# Fitting a nanobody to a plant Cks protein

How does a binder grip a surface where oily and charged side chains lie side by side? That is the problem on cyclin-dependent kinases regulatory subunit 2 from Arabidopsis thaliana, where the site mixes aromatic and aliphatic groups on β-strands with loops rich in acids and bases. Covering nonpolar surface usually pays, but a polar group stripped of its water needs a new partner.

The target sequence is: MGQIQYSDKYFDDTFEYRHVVLPPEVAKLLPKNRILSESEWRAIGVQQSRGWVHYAIHRPEPHIMLFRRPLNYQQEHQAQIAK

The starting nanobody, 126 residues long, is: EVQLVESGGGLVQPGGSLRLSCAASGFTFSRYNMYWVRQAPGKGLEWVATIGTRGRFKYYVDSVKGRFTISRDNAKKSLYLQMNSLRAEDTAVYYCARTGSGGPFVFGDVSNLQYRGQGTLVTVSS

A model of the two together, with the target as the first chain:
């Protein structure tokens, strides 16, 4: 059928954002009206680097998943690892 | 300061075409999703179209799908709406828009579109 589509990143002063468009066969696997954990959205096939948080549900088109992470995530993650 | 200036509106017959433009300044245009919204006489603000930061992802309200095309030119800091096969119900003031503090992708919910220009009037009448 279709593939999972990953948007380009977009930004505000605090976060970087991405949304993911699920094809119908994957969208059927979404729990109704519930935010997914990292393990849960990886289990349905969403593949992206660490740090992304499923932060909101767009009710009119729930097959579009809304993700964000802190702007400095990679830098902060590297600093935490180096300690 | 964020500024959005729409142009290209006018009077057109049903079935006609118009191309709207929006000149953006005061922010890093390429980092923001951009939106067209419209307000018909006596009605509230309606979301029309959304375009992602690189122009690859485009979304439309059902009533304009196949007739309207949103596009952007990041080098010129410009947003466009090509409107074909215009109908009387497309009559409205059209606004170029952006979210306030940035952030979430907006479908259909115009409450987060804090920045809008003055608008450009499109009248579709025989």
């Amino acid at each position: 059928m279709g593939q999972i589509q990953y948007s380009d990143k977009y930004f505000d002063d605090t976060f970087e954002y991405r949304h993911v468009v699920l094809p119908p066969e994957v969208a059927k696997l979404l729990p109704k009206n519930r935010i997914l954990s990292e393990s849960e959205w990886r289990a349905i096939g969403v593949q992206q680097s660490r740090g992304w948080v499923h932060y909101a549900i767009h009710r009119p088109e729930p097959h579009i998943m809304l993700f964000r992470r802190p702007l400095n995530y990679q830098q902060e993650h590297q600093a935490q690892i180096a300690k | 300061e964020v500024q959005l200036v729409e142009s290209g509106g006018g009077l057109v017959q049903p079935g006609g075409s118009l191309r709207l433009s929006c000149a953006a300044s005061g922010f890093t245009f390429s980092r923001y999703n951009m939106y067209w919204v419209r307000q018909a006489p006596g009605k509230g603000l309606e979301w029309v179209a959304t375009i992602g930061t690189r122009g690859r992802f485009k979304y439309y309200v059902d009533s304009v799908k196949g007739r309207f095309t949103i596009s952007r030119d990041n080098a010129k800091k410009s947003l466009y709406l090509q409107m074909n096969s215009l109908r009387a119900e497309d009559t409205a003031v059209y606004y170029c828009a952006r979210t306030g503090s940035g952030g979430p992708f907006v479908f259909g919910d115009v409450s987060n579109l804090q920045y809008r220009g003055q608008g450009t009037l499109v009248t579709v009448s025989s």

Residues are numbered sequentially along each chain, not by an antibody scheme. All structures and outcomes here come from computation, not from experiment.

At the start, the binder's CDR1 lays Arg31 and Asn33 against target Phe11 and Tyr10. CDR2 runs along the target from Gln5 to Tyr10 and reaches His19 and Val21, while CDR3 meets target Tyr10, His19, His58 and Ile64. Each trial makes one mutation in the baseline, meaning the best design so far.

1. Is the R54K variant predicted to be the better binder? No, it is predicted to be comparable. Lysine rests against target Asp8 as this CDR2 arginine does, and keeps the positive charge. Other contacts shuffle, with the backbone hydrogen bond to target Phe11 passing from binder Arg31 to Gly103, but there is no net gain and the baseline stays.

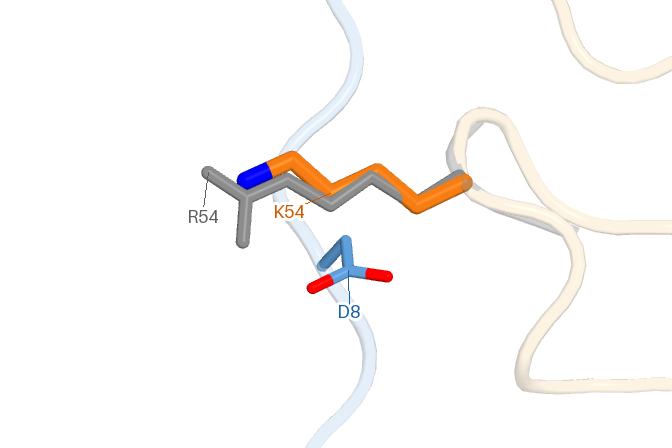
R54K beside target Asp8, with the old side chain in gray, the new one in orange and the target in blue. These views use one predicted model apiece and draw its polar contacts as dashes; only those that persist from model to model count as bonds in the text.

2. Does F107L come out better, worse or tied? Better, by prediction. In CDR3, Phe107 lies against target His58 and Ile64. Leucine gives up Ile64 but stays on His58 and adds a hydrogen bond to it from its own backbone. The smaller side chain may let the main chain settle closer. F107L joins the baseline.

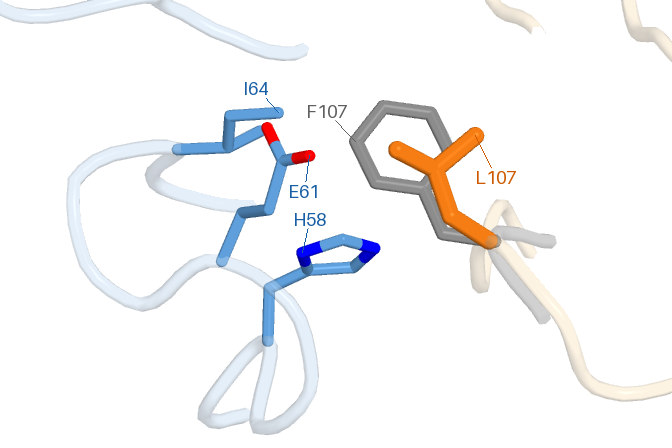
F107L with target His58, Glu61 and Ile64.

3. Is T99A good or bad for binding? Neither, in the model. Threonine and alanine both lack a lasting target contact at this CDR3 position, which probably explains the indifference. Binder Gly102 picks up a backbone hydrogen bond to target Asp12 without a clear benefit, and Thr99 is kept.

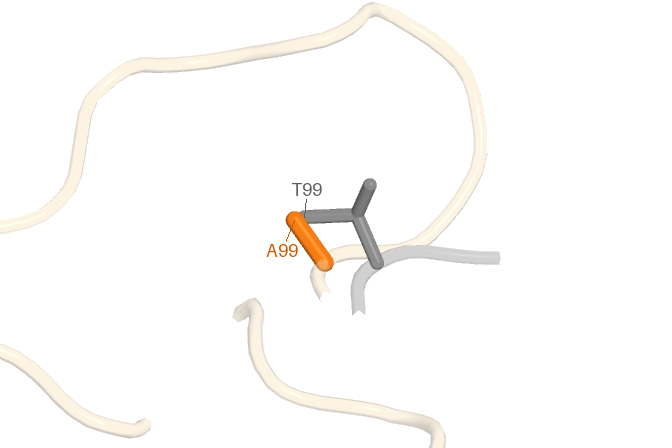
T99A, with no target residue close enough to be drawn.

4. Would T53S help or hurt the interaction? It is predicted to hurt. Thr53 in CDR2 hydrogen-bonds to the backbone of target Lys9 and leans on Tyr10. Serine keeps the bond but loses the contact with the tyrosine, suggesting that threonine's extra methyl group does useful work. Threonine stays.

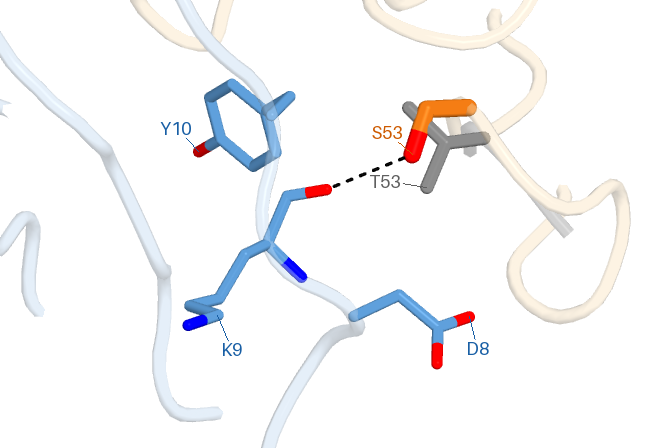
T53S with target Asp8, Lys9 and Tyr10.

5. How does R56L change binding? It erodes predicted binding. In this baseline, Arg56 of CDR2 lies against target Asp8, forms a salt bridge with it and hydrogen-bonds to the backbone of target Tyr6. Leucine's side chain can make neither polar interaction and only grazes Asp8, a likely reason for the decline. The mutation is dropped.

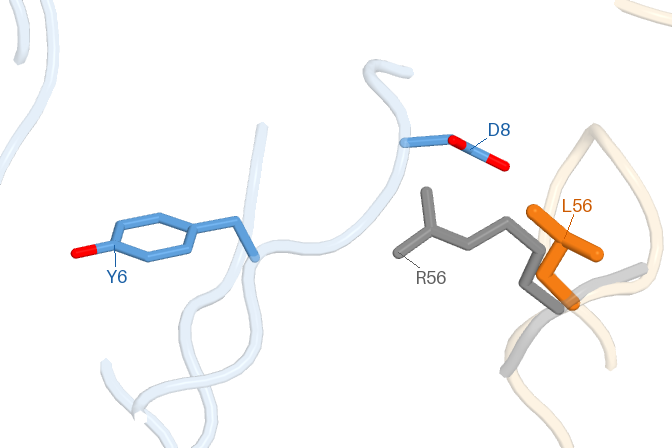
R56L with target Tyr6 and Asp8.

6. Is the G103F variant expected to bind better? Yes, it is predicted to. Gly103 in CDR3 only brushes target Tyr10, Phe11, Asp12 and Tyr17, and the new ring finds no consistent partner, so its own contacts do not explain the gain. Neighbouring Gly102 gains a backbone hydrogen bond to target Asp12, though that bond also appears in the T99A tie. Perhaps replacing a flexible glycine steadies the loop. G103F is carried forward.

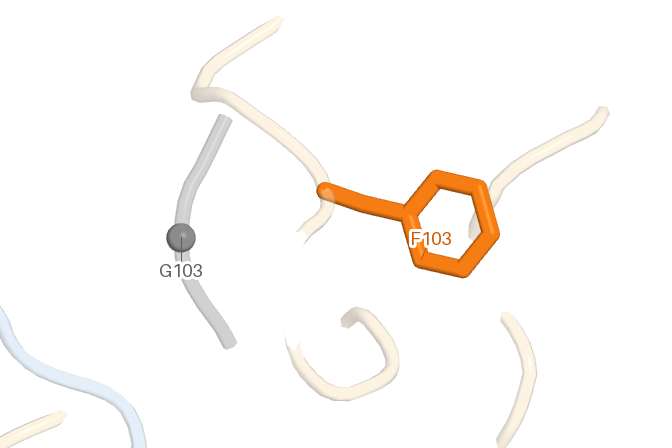
G103F, with the old binder laid onto the new pose and no target residue near enough to be drawn.

7. Is R54S a win, a loss or a tie? A predicted tie. Binder Arg54 now forms a salt bridge with target Asp8 as well as resting on it. Serine replaces both contacts with a hydrogen bond to the same acid, apparently a fair exchange. The baseline keeps arginine.

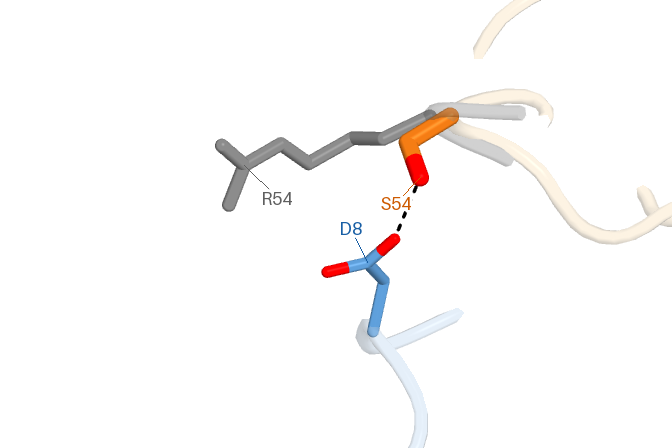
R54S next to target Asp8.

8. Is the reversal L107F good or bad for binding? Bad, the model says. Phenylalanine contacts target Glu61 and Ile64 but lacks leucine's packing and backbone hydrogen bond with His58. Although binder Val106 gains contact with target His19 and Ile64, binder Phe105 leaves target Tyr10 and His19, and binder Arg54 loses its salt bridge. The ring seems to reseat CDR3 less favorably, and leucine remains.

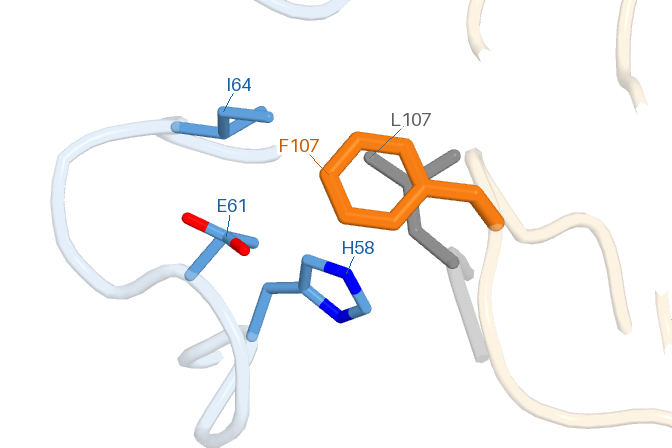
L107F with target His58, Glu61 and Ile64.

9. Would V106Y help or hurt? It is computed to help. Val106 in CDR3 scarcely reaches target His58, whereas tyrosine lies against His58 and Pro60 and hydrogen-bonds to the backbone of target Arg59. A longer aromatic side chain with a polar tip appears well suited to this target loop. Binder Phe103 also gains contact with target Leu66. V106Y enters the baseline.

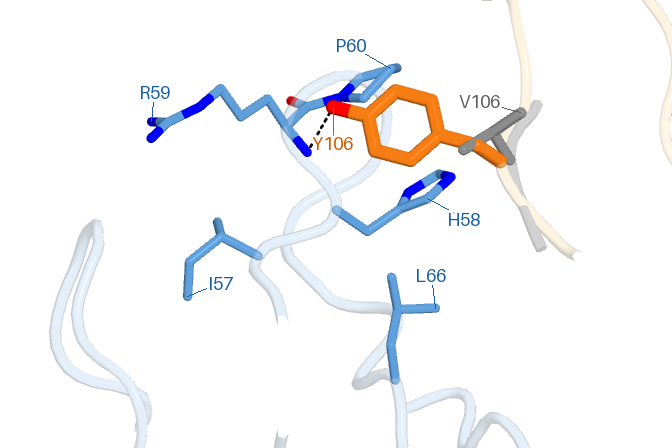
V106Y with target Ile57, His58, Arg59, Pro60 and Leu66.

10. What does L107H do to binding? It sharply erodes it in the model. Histidine touches and hydrogen-bonds to target His58 and Glu61, but the bond from the binder's backbone to His58 is gone. Binder Tyr59 gains target Ile64, while binder Phe103 comes off target Tyr55, Ala56 and Leu66. Like phenylalanine here, histidine may hold the loop in a poorer position, which its new polar contacts do not make up for. Leucine is retained.

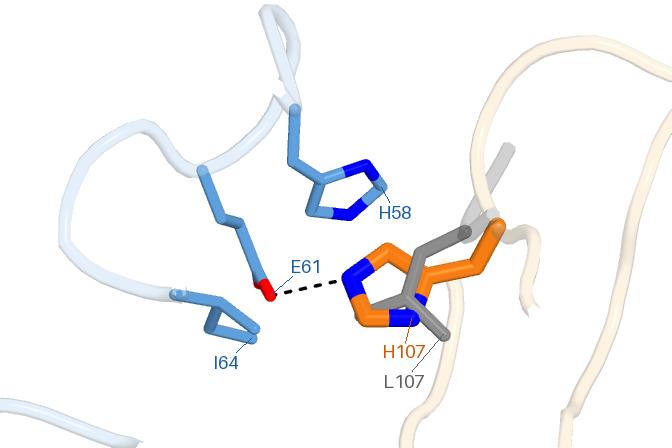
L107H with target His58, Glu61 and Ile64.

11. Is the R56H variant predicted to be the stronger binder? No, it is predicted to be weaker. Histidine is shorter than arginine and mostly uncharged at neutral pH, and the salt bridge to target Asp8 dwindles to a glancing touch. A new backbone hydrogen bond from binder Gly102 to target Arg68 evidently does not compensate, so Arg56 stays.

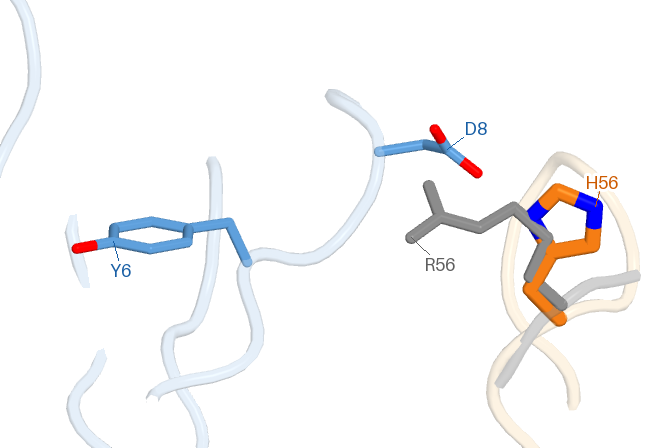
R56H with target Tyr6 and Asp8.

12. Does R31M rank as better, worse or tied? Tied, as modelled. At this CDR1 position, methionine preserves both the packing against target Phe11 and the hydrogen bond between the two backbones. Neither requires a charge, which may be why losing it costs nothing. The baseline is unchanged.

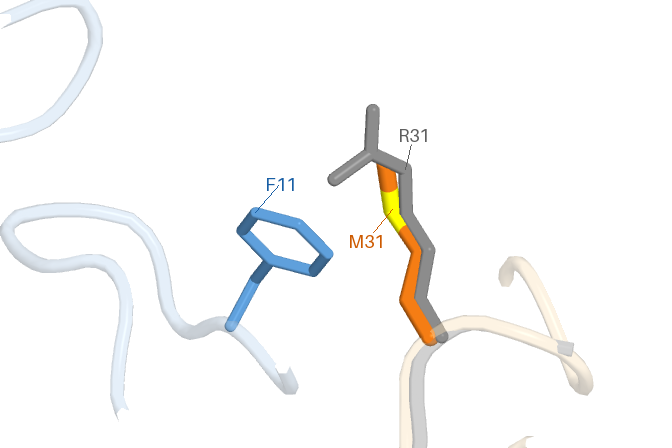
R31M beside target Phe11.

13. On the present baseline, is R54K good or bad for binding? It is predicted to be bad. Lysine still rests on target Asp8 but does not reproduce the salt bridge, which arginine was not making in the first trial. Nor does it supply a hydrogen bond as serine does, so the missing polar link may matter. Binder Phe103 and Phe105 also lose target Leu66 and His58, respectively. Arginine is kept.

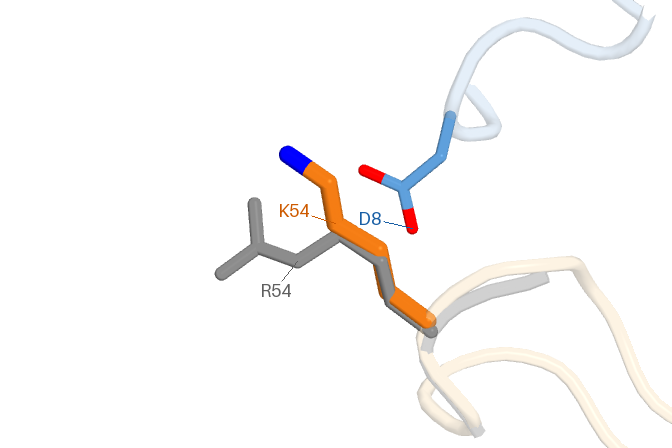
R54K next to target Asp8.

14. Would F103V help or hurt the interaction? It is expected to hurt. By now binder Phe103 sits on target Tyr55, Ala56 and Leu66, a largely nonpolar patch. Valine seems too short to reach it and merely skims target Asp12 and Tyr17. Binder Pro104 also trades target Tyr10 and Tyr17 for Tyr55, and binder Phe105 loses target His58. Phe103 stays.

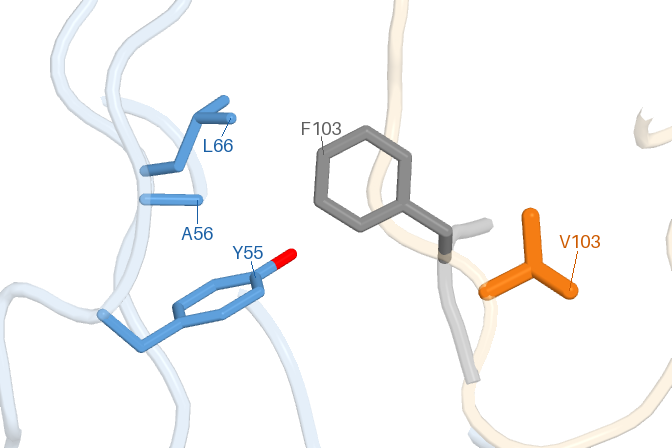
F103V with target Tyr55, Ala56 and Leu66.

15. How does R31F affect binding? It leaves predicted binding about as it is. Phenylalanine keeps the backbone hydrogen bond and the packing with target Phe11, again pointing to a tolerant position. Binder Phe105 gains target Ile64 while binder Phe103 loses its nonpolar patch, so losing that patch does not always bring a penalty. The mutation is not adopted.

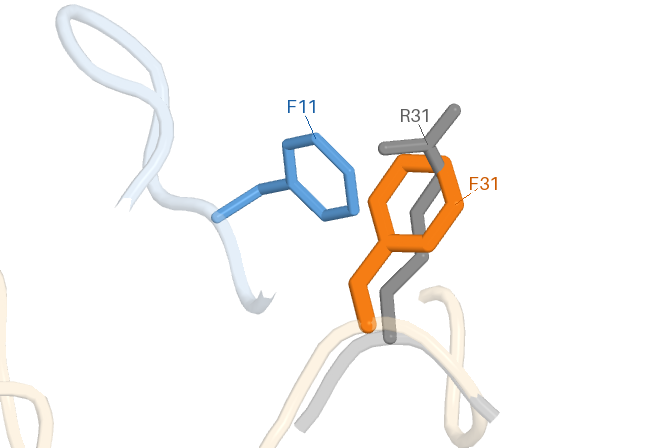
R31F beside target Phe11.

16. Is the R56K variant predicted to bind better? No, it is predicted to bind far worse. Despite its positive charge, lysine forms no salt bridge and only grazes target Tyr6 and Asp8, suggesting that arginine's reach and forked tip matter. Binder Phe105 also loses target Leu66, and binder Tyr106 loses its hydrogen bond to target Arg59, which may add to the damage. Arg56 remains.

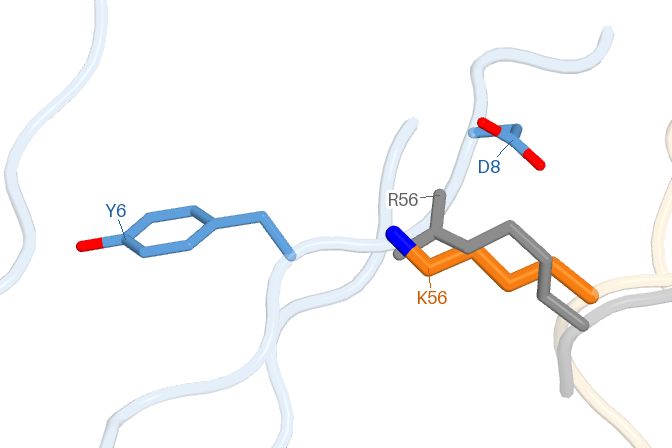
R56K with target Tyr6 and Asp8.

17. Is Y32F better, worse or a tie? The prediction is a tie. With or without its hydroxyl, this CDR1 ring makes only faint contact with target Phe11, so there seems little to gain or lose. Binder Tyr59 adds packing on target His19 while binder Phe105 leaves target His58. Tyr32 is kept.

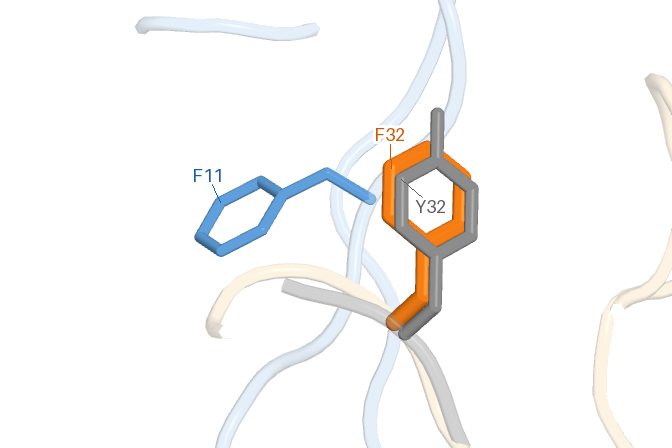
Y32F near target Phe11.

The best design overall carries F107L, G103F and V106Y, all in CDR3. It is predicted to bind far better than the starting nanobody, and its interface is modelled with confidence.

Its sequence is: EVQLVESGGGLVQPGGSLRLSCAASGFTFSRYNMYWVRQAPGKGLEWVATIGTRGRFKYYVDSVKGRFTISRDNAKKSLYLQMNSLRAEDTAVYYCARTGSGFPFYLGDVSNLQYRGQGTLVTVSS

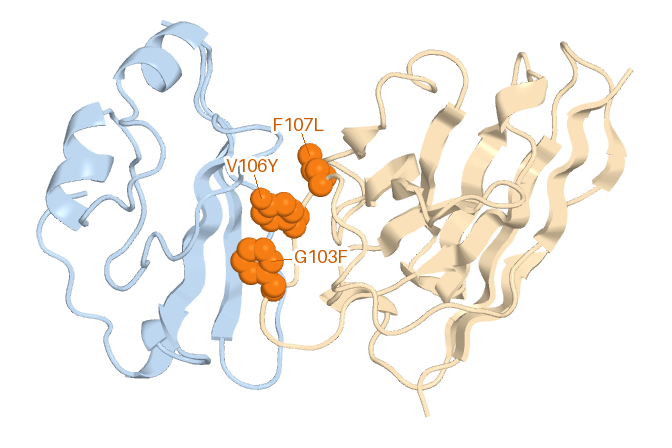
The final complex, with the target in pale blue, the binder in pale orange and the side chains that differ from the start as orange spheres.

So what does this target want from a binder? Around its Asp8, the predictions favor well-placed polar partners from CDR2. Binder position 56 calls for arginine, while position 54 does about equally well with an arginine salt bridge or a serine hydrogen bond. Threonine at 53 suits target Lys9 and Tyr10 by offering both a hydroxyl and a methyl group. Binder Asn33, Phe57, Tyr59, Gly102, Pro104 and Phe105 also line the interface, but their preferences are untested.

In CDR3, the predictions favor phenylalanine at 103 over target Tyr55, Ala56 and Leu66, tyrosine at 106 along the target loop from His58 to Pro60, and leucine at 107 with its backbone bonded to target His58. Binder positions 31, 32 and 99 tolerate the mutations tried. The changes to avoid, by these predictions, are phenylalanine or especially histidine at 107, smaller side chains at 53, 103 or 106, lysine at 54 once arginine has its salt bridge, and leucine, histidine or above all lysine at 56, where keeping the charge is not enough.